A tyrosine in a Cys-Pro-Tyr-Cys motif marked this site on a glutaredoxin domain-containing protein from Pleistophoridae. The designs below were 88-residue minibinders. All structures and shifts in binding came from computation, not experiment.

Target: MAEILKTDIFPKINEVKEEKRNILIGFKECPYCVRAEEILELRKIEYVYVYRDKEKELEDEIKKCYGHETYPMIFIDGEFVGGCAELKDRYNC

Starting design: GPGKKPFLFPVPKRKVAKVLGMKPSQEELAVKVLEKMVQKKFNVKAKAVFDYESGDAFIQVDLDLKDPADRELMHRIIDAQEAFLRLA

The two are predicted to dock like this:
């Protein structure tokens, strides 16, 4: 069973990449974030759920680096995948 | 109902207006048309919500995701919106 850690502590993008982490950045009551969680859990992928940053530091960096401005924002094995649609395509859901 | 929370389904105003054959000046009206379509298709209470600071628009539907029926409804709404937007 996949383990889910939920946090509002934001890692640096370099840490995510170097440690090959699985991260979902989202917010409560976000339908696409819920769907993304379901995809990850169905595939038994362990991930950390990071609640969107009040300070927006990581979110601003993701926008700058990847041009992605909507939720969820997803890293798999340290690689930026995008959002729910991109995750769905990756796992043929 | 108790346990229901206001879920916000993002709505790309410009694309919705385009699908409905409406002018850019009618983007808010287009979202309100979509609200009515969601209400009718799913027999649910739905509300167009506009955040004028960000310019974002949403369809709000109150859902309790501990209820499997509401979770399925959420997915159906997502799928319907994606199919609707492909008609651009």
């Amino acid at each position: 069973m996949a383990e889910i850690l939920k946090t509002d502590i934001f890692p640096k993008i370099n840490e995510v990449k170097e440690e090959k982490r699985n991260i979902l950045i989202g917010f409560k009551e976000c339908p696409y974030c819920v769907r993304a969680e379901e995809i990850l859990e169905l595939r038994k992928i362990e991930y950390v759920y990071v609640y969107r940053d009040k300070e927006k530091e990581l979110e601003d960096e993701i926008k700058k680096c990847y041009g992605h401005e909507t939720y969820p924002m997803i890293f798999i094995d340290g690689e930026f995948v995008g959002g729910c649609a991109e995750l769905k395509d990756r796992y043929n859901c | 109902g108790p346990g229901k929370k206001p879920f916000l389904f993002p709505v790309p105003k410009r694309k919705v207006a385009k699908v409905l054959g409406m002018k850019p000046s009618q983007e808010e009206l287009a979202v309100k048309v979509l609200e009515k379509m969601v209400q009718k298709k799913f027999n649910v209470k739905a509300k167009a919500v506009f955040d004028y600071e960000s310019g974002d628009a949403f369809i709000q539907v109150d859902l309790d995701l501990k209820d499997p029926a509401d979770r399925e409804l959420m997915h159906r709404i997502i799928d319907a919106q994606e199919a609707f937007l492909r008609l651009a």

The binder laid its first strand along target Glu29, Pro31 and Tyr32, and its third helix against target Pro31, Tyr32, Val34, Arg35 and Glu38. Each variant was compared with the template, the best design up to that point.

The first variant combined Leu8Tyr and Tyr52Glu. Leu8 made a backbone hydrogen bond with target Glu29, while loop residue Tyr52 had no lasting contact. The variant ranked better and became the template. Tyr8 kept the bond and added packing against target Phe27 and Glu29, a likelier source of the gain than Glu52, which also lacked a stable partner.

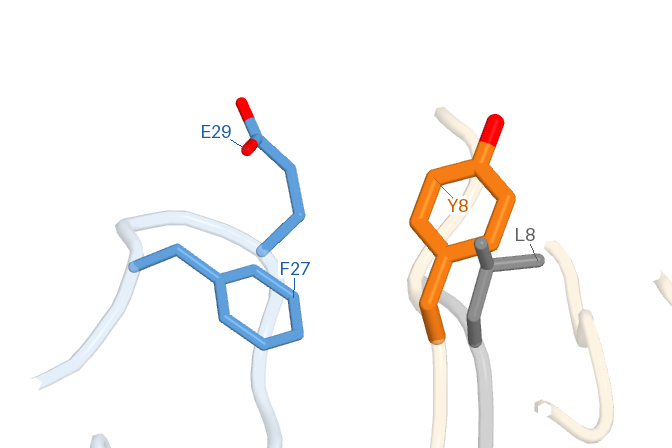
Leu8Tyr beside target Phe27 and Glu29, with the old side chain gray, the new one orange and the target blue. In every panel, a dashed line is a polar contact in that particular model; the text follows the consensus of the predictions, so the two can differ.

Tyr8Pro, Asp51Ser and Ile78Asp came next. Besides Tyr8, these replaced a second-strand salt bridge to target Arg52 and a helix residue resting on target Pro31, Tyr32 and Arg35. The variant ranked far worse, with no reliable placement. Proline cannot donate a backbone hydrogen bond, and aspartate suits nonpolar packing poorly, so either may have contributed.

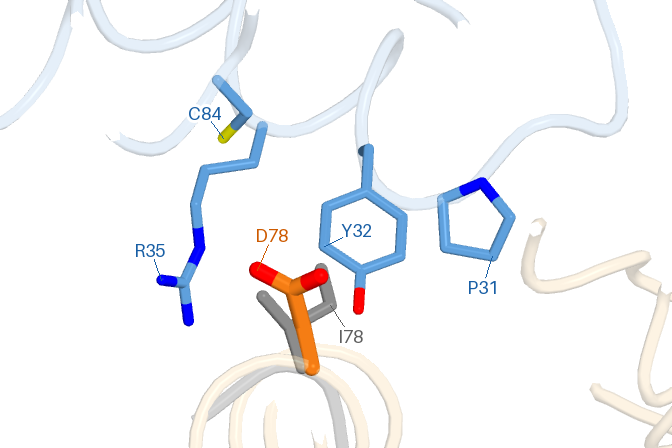
Ile78Asp, overlaid on the template's pose, with target Pro31, Tyr32 and Arg35.

Phe9Lys and Ser54Asp replaced a ring lying on target Pro31 and Tyr32 and a loop serine hydrogen-bonded to target Arg52. Together they were predicted to be strongly deleterious. The binding geometry became uncertain, perhaps because a charge now faced two rings.

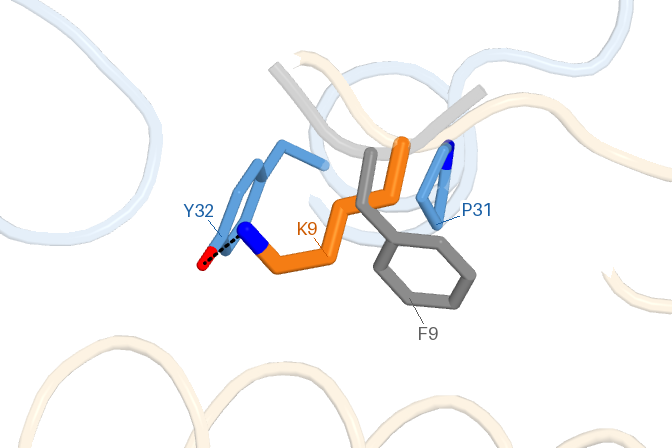
Phe9Lys with target Pro31 and Tyr32.

Phe9Met was paired with Glu82Gln, at a helix position touching target Ala85. This was a much poorer predicted binder. Met9 kept both ring partners and Gln82 reached target Tyr32, but binder Phe7 lost target Glu29 and binder Leu65 lost target Val34, suggesting a shifted fit.

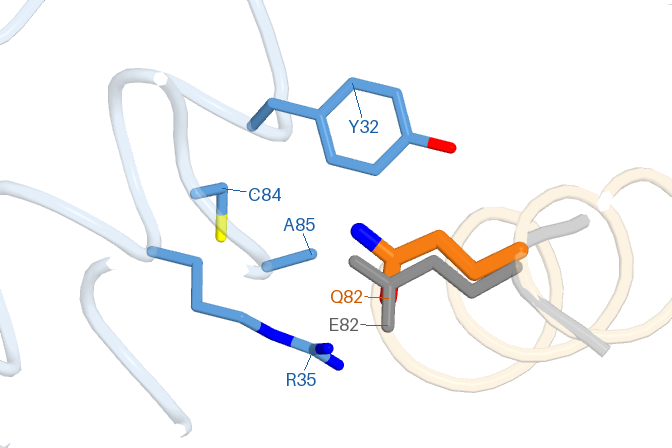
Glu82Gln with target Tyr32 and Ala85.

Phe9Tyr accompanied Pro10Ser, where the proline nestled among target Phe27, Cys30, Tyr32 and Tyr71. The pair was predicted to be neutral. Tyr9 packed as before, Ser10 hydrogen-bonded to the backbone of target Tyr71, and the following loop gained target Glu69. These gains may have offset the loss of Tyr8's backbone bond.

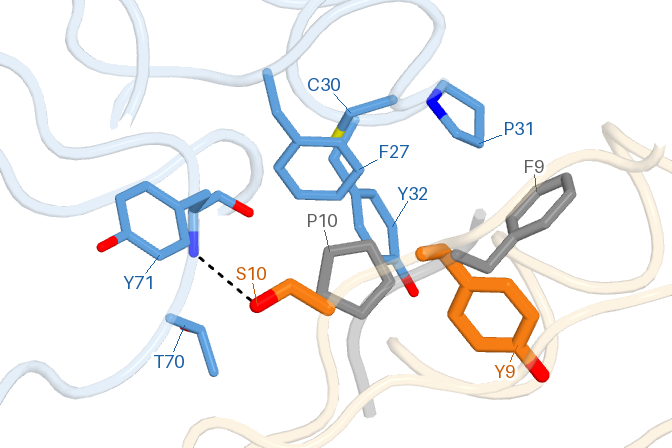
Pro10Ser and Phe9Tyr with target Pro31, Tyr32 and Tyr71.

Phe7Val shortened a side chain spanning target Glu29 and Pro31, while Asp51Ser again removed the bridge to target Arg52. The variant ranked much worse. Val7 reached only Pro31, Ser51 held nothing steadily, and binder residues 8 to 10 each lost an aromatic partner, as though the strand had loosened.

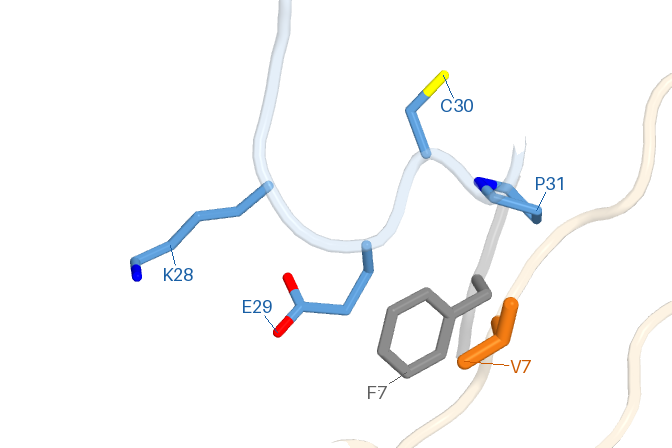
Phe7Val with target Glu29 and Pro31.

Ser54Trp and Ile78Trp enlarged the serine bonded to target Arg52 and the isoleucine over target Pro31, Tyr32 and Arg35. The result ranked far below the template. Although Trp54 found several partners, Trp78 lost Pro31, and binder Leu65 and Met74 left target Val34. The bulky indole may have levered the helix away.

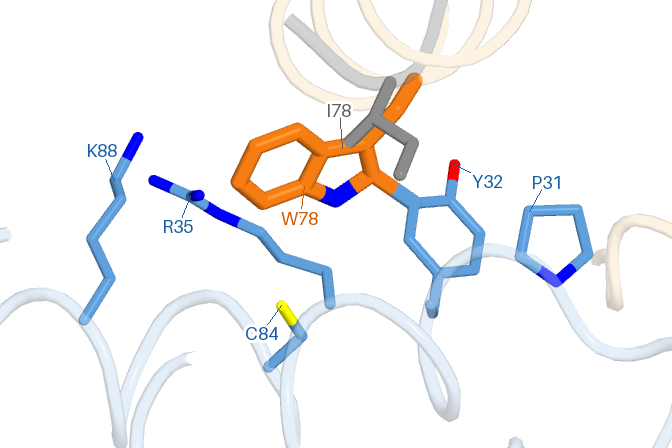
Ile78Trp with target Pro31, Tyr32 and Arg35.

Phe7Gln, Tyr8Leu and Ser54Thr altered two strand residues on target Glu29 and that same serine. They were predicted to be markedly deleterious. Gln7 kept its partners, but Leu8 no longer packed against Glu29 and Thr54 only grazed target Arg52. Losing both aromatic rings plausibly weakened the strand's fit.

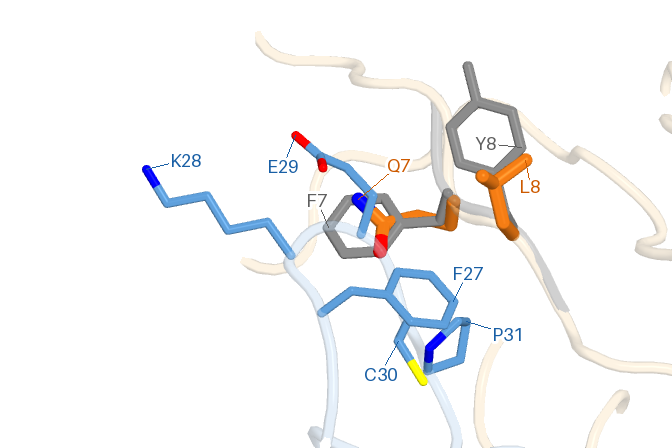
Tyr8Leu and Phe7Gln with target Phe27, Glu29 and Pro31.

Tyr8Arg and Phe58Leu, the latter in the third strand, removed two rings touching target Phe27. The ranking hardly moved, so the template stayed. Neither new side chain packed there, but Arg8 retained the backbone bond and binder Lys5 gained target Glu29. Packing on Phe27 was apparently dispensable in this combination.

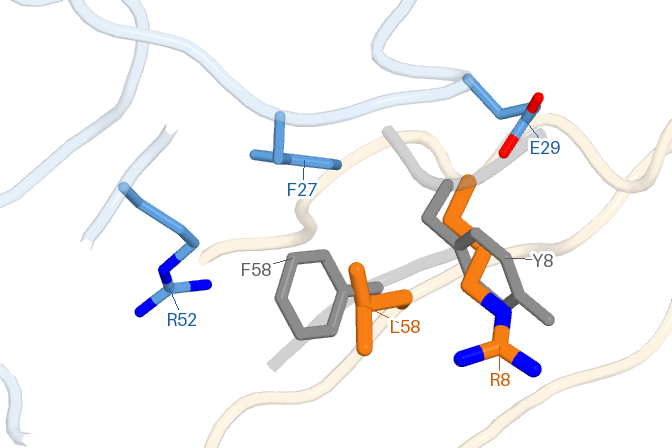
Tyr8Arg and Phe58Leu with target Phe27 and Glu29.

Pro12Gln changed a loop residue resting on target Thr70. It was predicted to be neutral and was not kept. Glutamine made the same contact, suggesting a tolerant position.

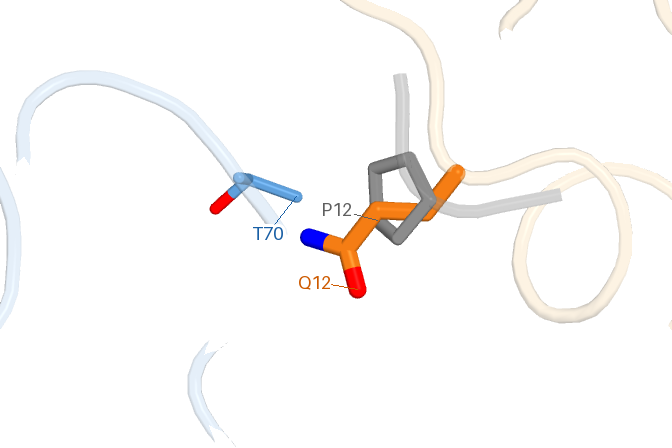
Pro12Gln with target Thr70.

Arg71Lys altered the helix residue salt-bridged to target Glu38. This better predicted binder became the template. Lysine kept the bridge, so the contacts did not explain the gain.

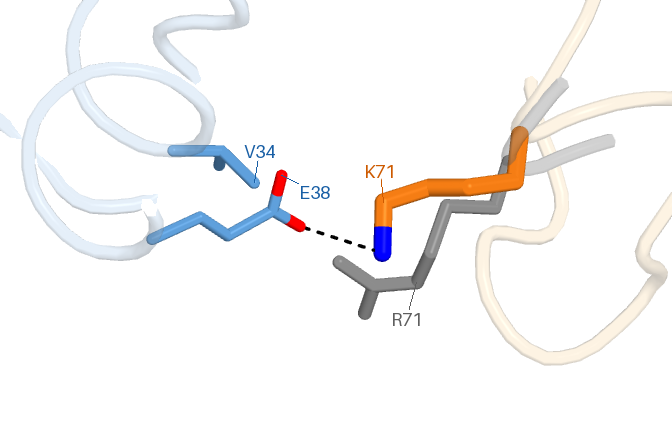
Arg71Lys with target Val34 and Glu38.

Phe7Tyr, over target Glu29 and Pro31, came with His75Asn, where the histidine packed against and hydrogen-bonded to target Arg35. The variant ranked about level and was set aside. Both new residues preserved those interactions, probably because one remained aromatic and the other polar.

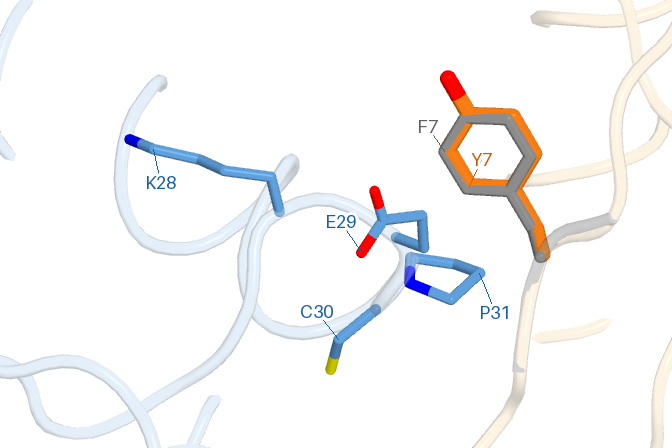
Phe7Tyr with target Glu29 and Pro31.

Phe7Tyr returned with Pro12Asp and Ser54Lys, at loop positions contacting target Thr70 and Arg52, respectively. The combination was predicted to be beneficial and became the template. Tyr7 kept its partners, and Asp12 merely brushed target Glu69 and Thr70. Lys54 formed salt bridges with target Asp53 and Glu59 and a hydrogen bond with target Tyr71. These may have outweighed repulsion from target Arg52 and Lys63, although no variant isolated the lysine.

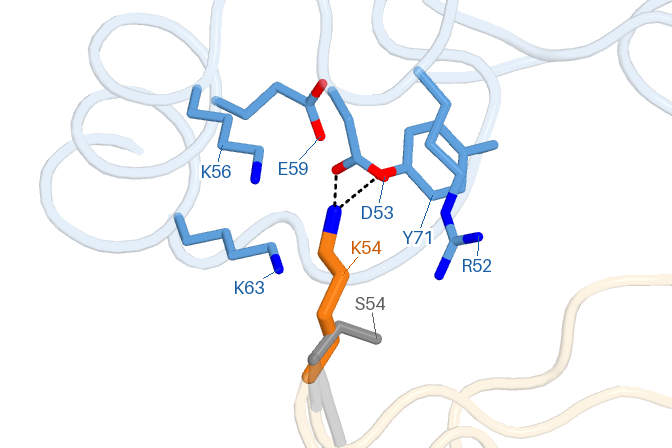
Ser54Lys with target Arg52, Asp53, Glu59, Lys63 and Tyr71.

Tyr7Phe, Phe9Leu and Leu65Gln changed two strand residues flanking target Pro31 and a loop leucine on target Val34. The variant ranked far worse. Phe7 lost target Glu29, Leu9 lost target Tyr32, and Gln65 traded Val34 for Glu29. Binder Met74 also left Val34 and the Lys71 salt bridge broke, suggesting that the helix had slipped.

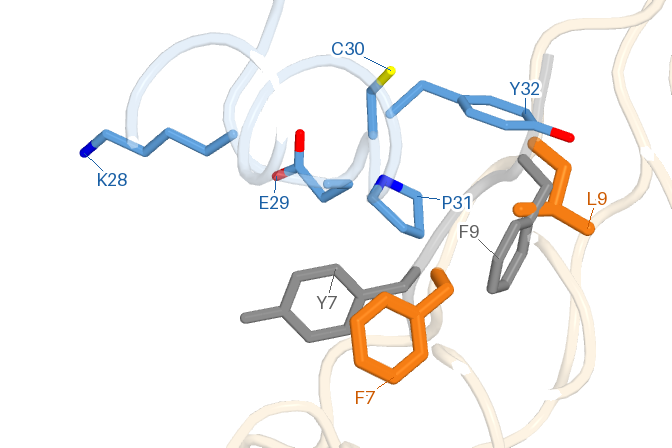
Tyr7Phe and Phe9Leu with target Glu29, Pro31 and Tyr32.

Phe9Ile and Glu82Asp replaced the ring on target Pro31 and Tyr32 and an acid that by then touched target Tyr32 and Ala85. This variant ranked better, and both replacements were carried forward. Ile9 retained both partners, the shorter Asp82 hydrogen-bonded to Tyr32, and binder Gln81 packed against that tyrosine too. A closer fit around it was a plausible cause, though the credit could not be divided.

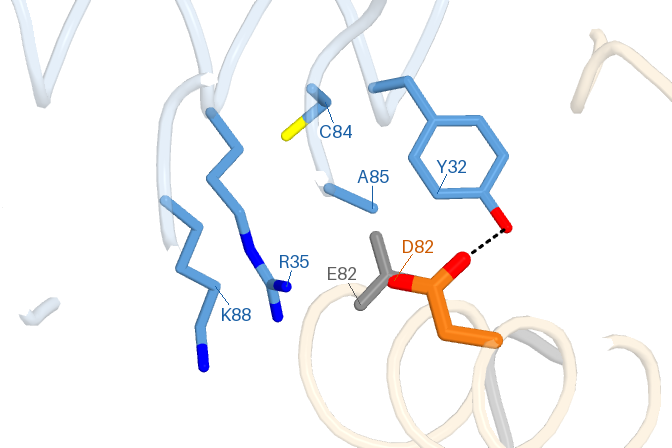
Glu82Asp with target Tyr32 and Ala85.

Ile78Asn alone changed the helix residue covering target Pro31, Tyr32 and Arg35. It gave a far poorer predicted binder that could not be placed with confidence. Since asparagine is similar in size but polar, the position appeared to need nonpolar surface.

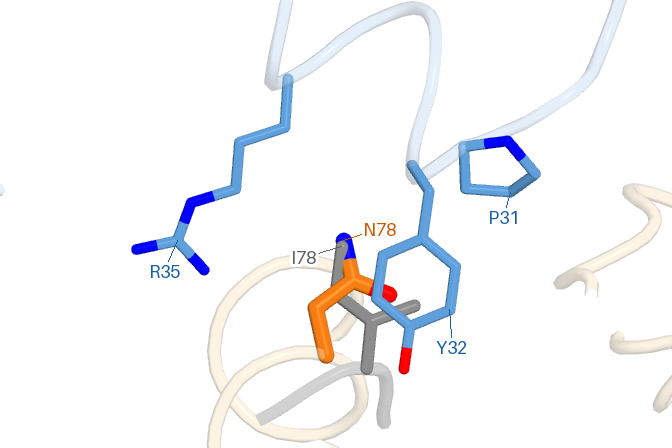
Ile78Asn with target Pro31, Tyr32 and Arg35.

Tyr8Gln and Asp82Asn replaced the ring on target Phe27 and the acid bonded to target Tyr32. The pair ranked much worse, leaving no dependable pose. Because arginine had been tolerated at position 8, a weakened hydrogen bond at 82 was one possibility, but neither replacement was tested alone.

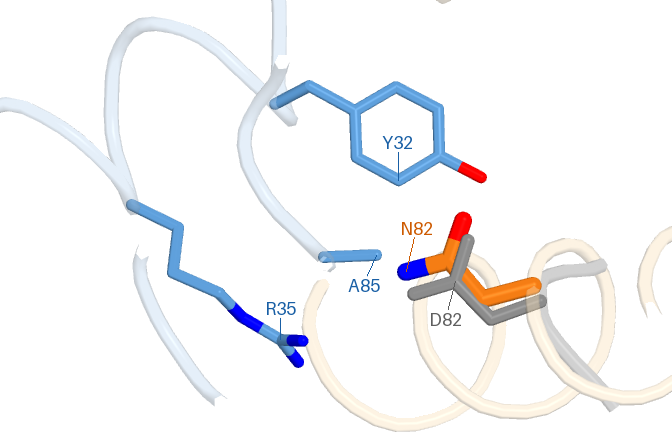
Asp82Asn, overlaid on the template's pose, with target Tyr32 and Arg35.

Leu65Met, Asp79His and Asp82His altered the packing on target Val34, a salt bridge to target Arg35 and the bond to target Tyr32. They were predicted to be severely deleterious, and the binder's position was unresolved. Removing two acids near the arginine may have cost electrostatic attraction.

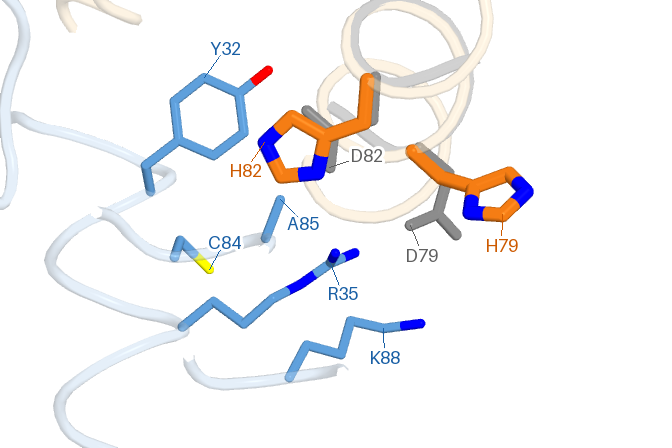
Asp82His and Asp79His, overlaid on the template's pose, with target Tyr32 and Arg35.

The best design was therefore the variant that introduced Phe9Ile and Glu82Asp, which also carried Phe7Tyr, Leu8Tyr, Pro12Asp, Tyr52Glu, Ser54Lys and Arg71Lys. It ranked far better than the start, with a confidently predicted interface.

Final design: GPGKKPYYIPVDKRKVAKVLGMKPSQEELAVKVLEKMVQKKFNVKAKAVFDEEKGDAFIQVDLDLKDPADKELMHRIIDAQDAFLRLA

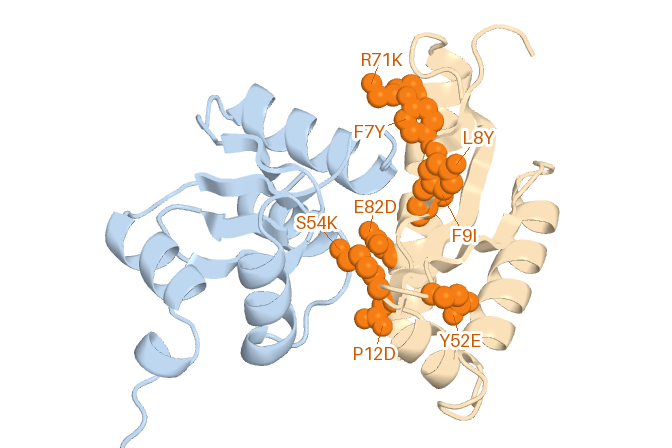
The final complex, with the target pale blue, the binder pale orange and side chains differing from the start as orange spheres.

The predictions favored nonpolar cover for target Pro31, Tyr32 and Val34, supplied by binder Ile9, Pro10, Leu65, Met74 and Ile78. Along the strand, they favored an aromatic residue at 7 and tyrosine at 8, its backbone bonded to target Glu29. Position 9 accepted isoleucine, phenylalanine or tyrosine, whereas variants with lysine, methionine or leucine there ranked far worse, always alongside other replacements.

Around this core, the favored binder residues were complementary polar ones: Asp51 for target Arg52, Lys54 for target Asp53 and Glu59, Lys71 for target Glu38, Asp79 and a hydrogen-bonding residue at 75 for target Arg35, and Asp82 for target Tyr32. The clearest thing to avoid was a polar side chain at 78. With less certainty, the predictions also argued against a bulky ring there, proline at 8, and removal of the acids at 51, 79 and 82.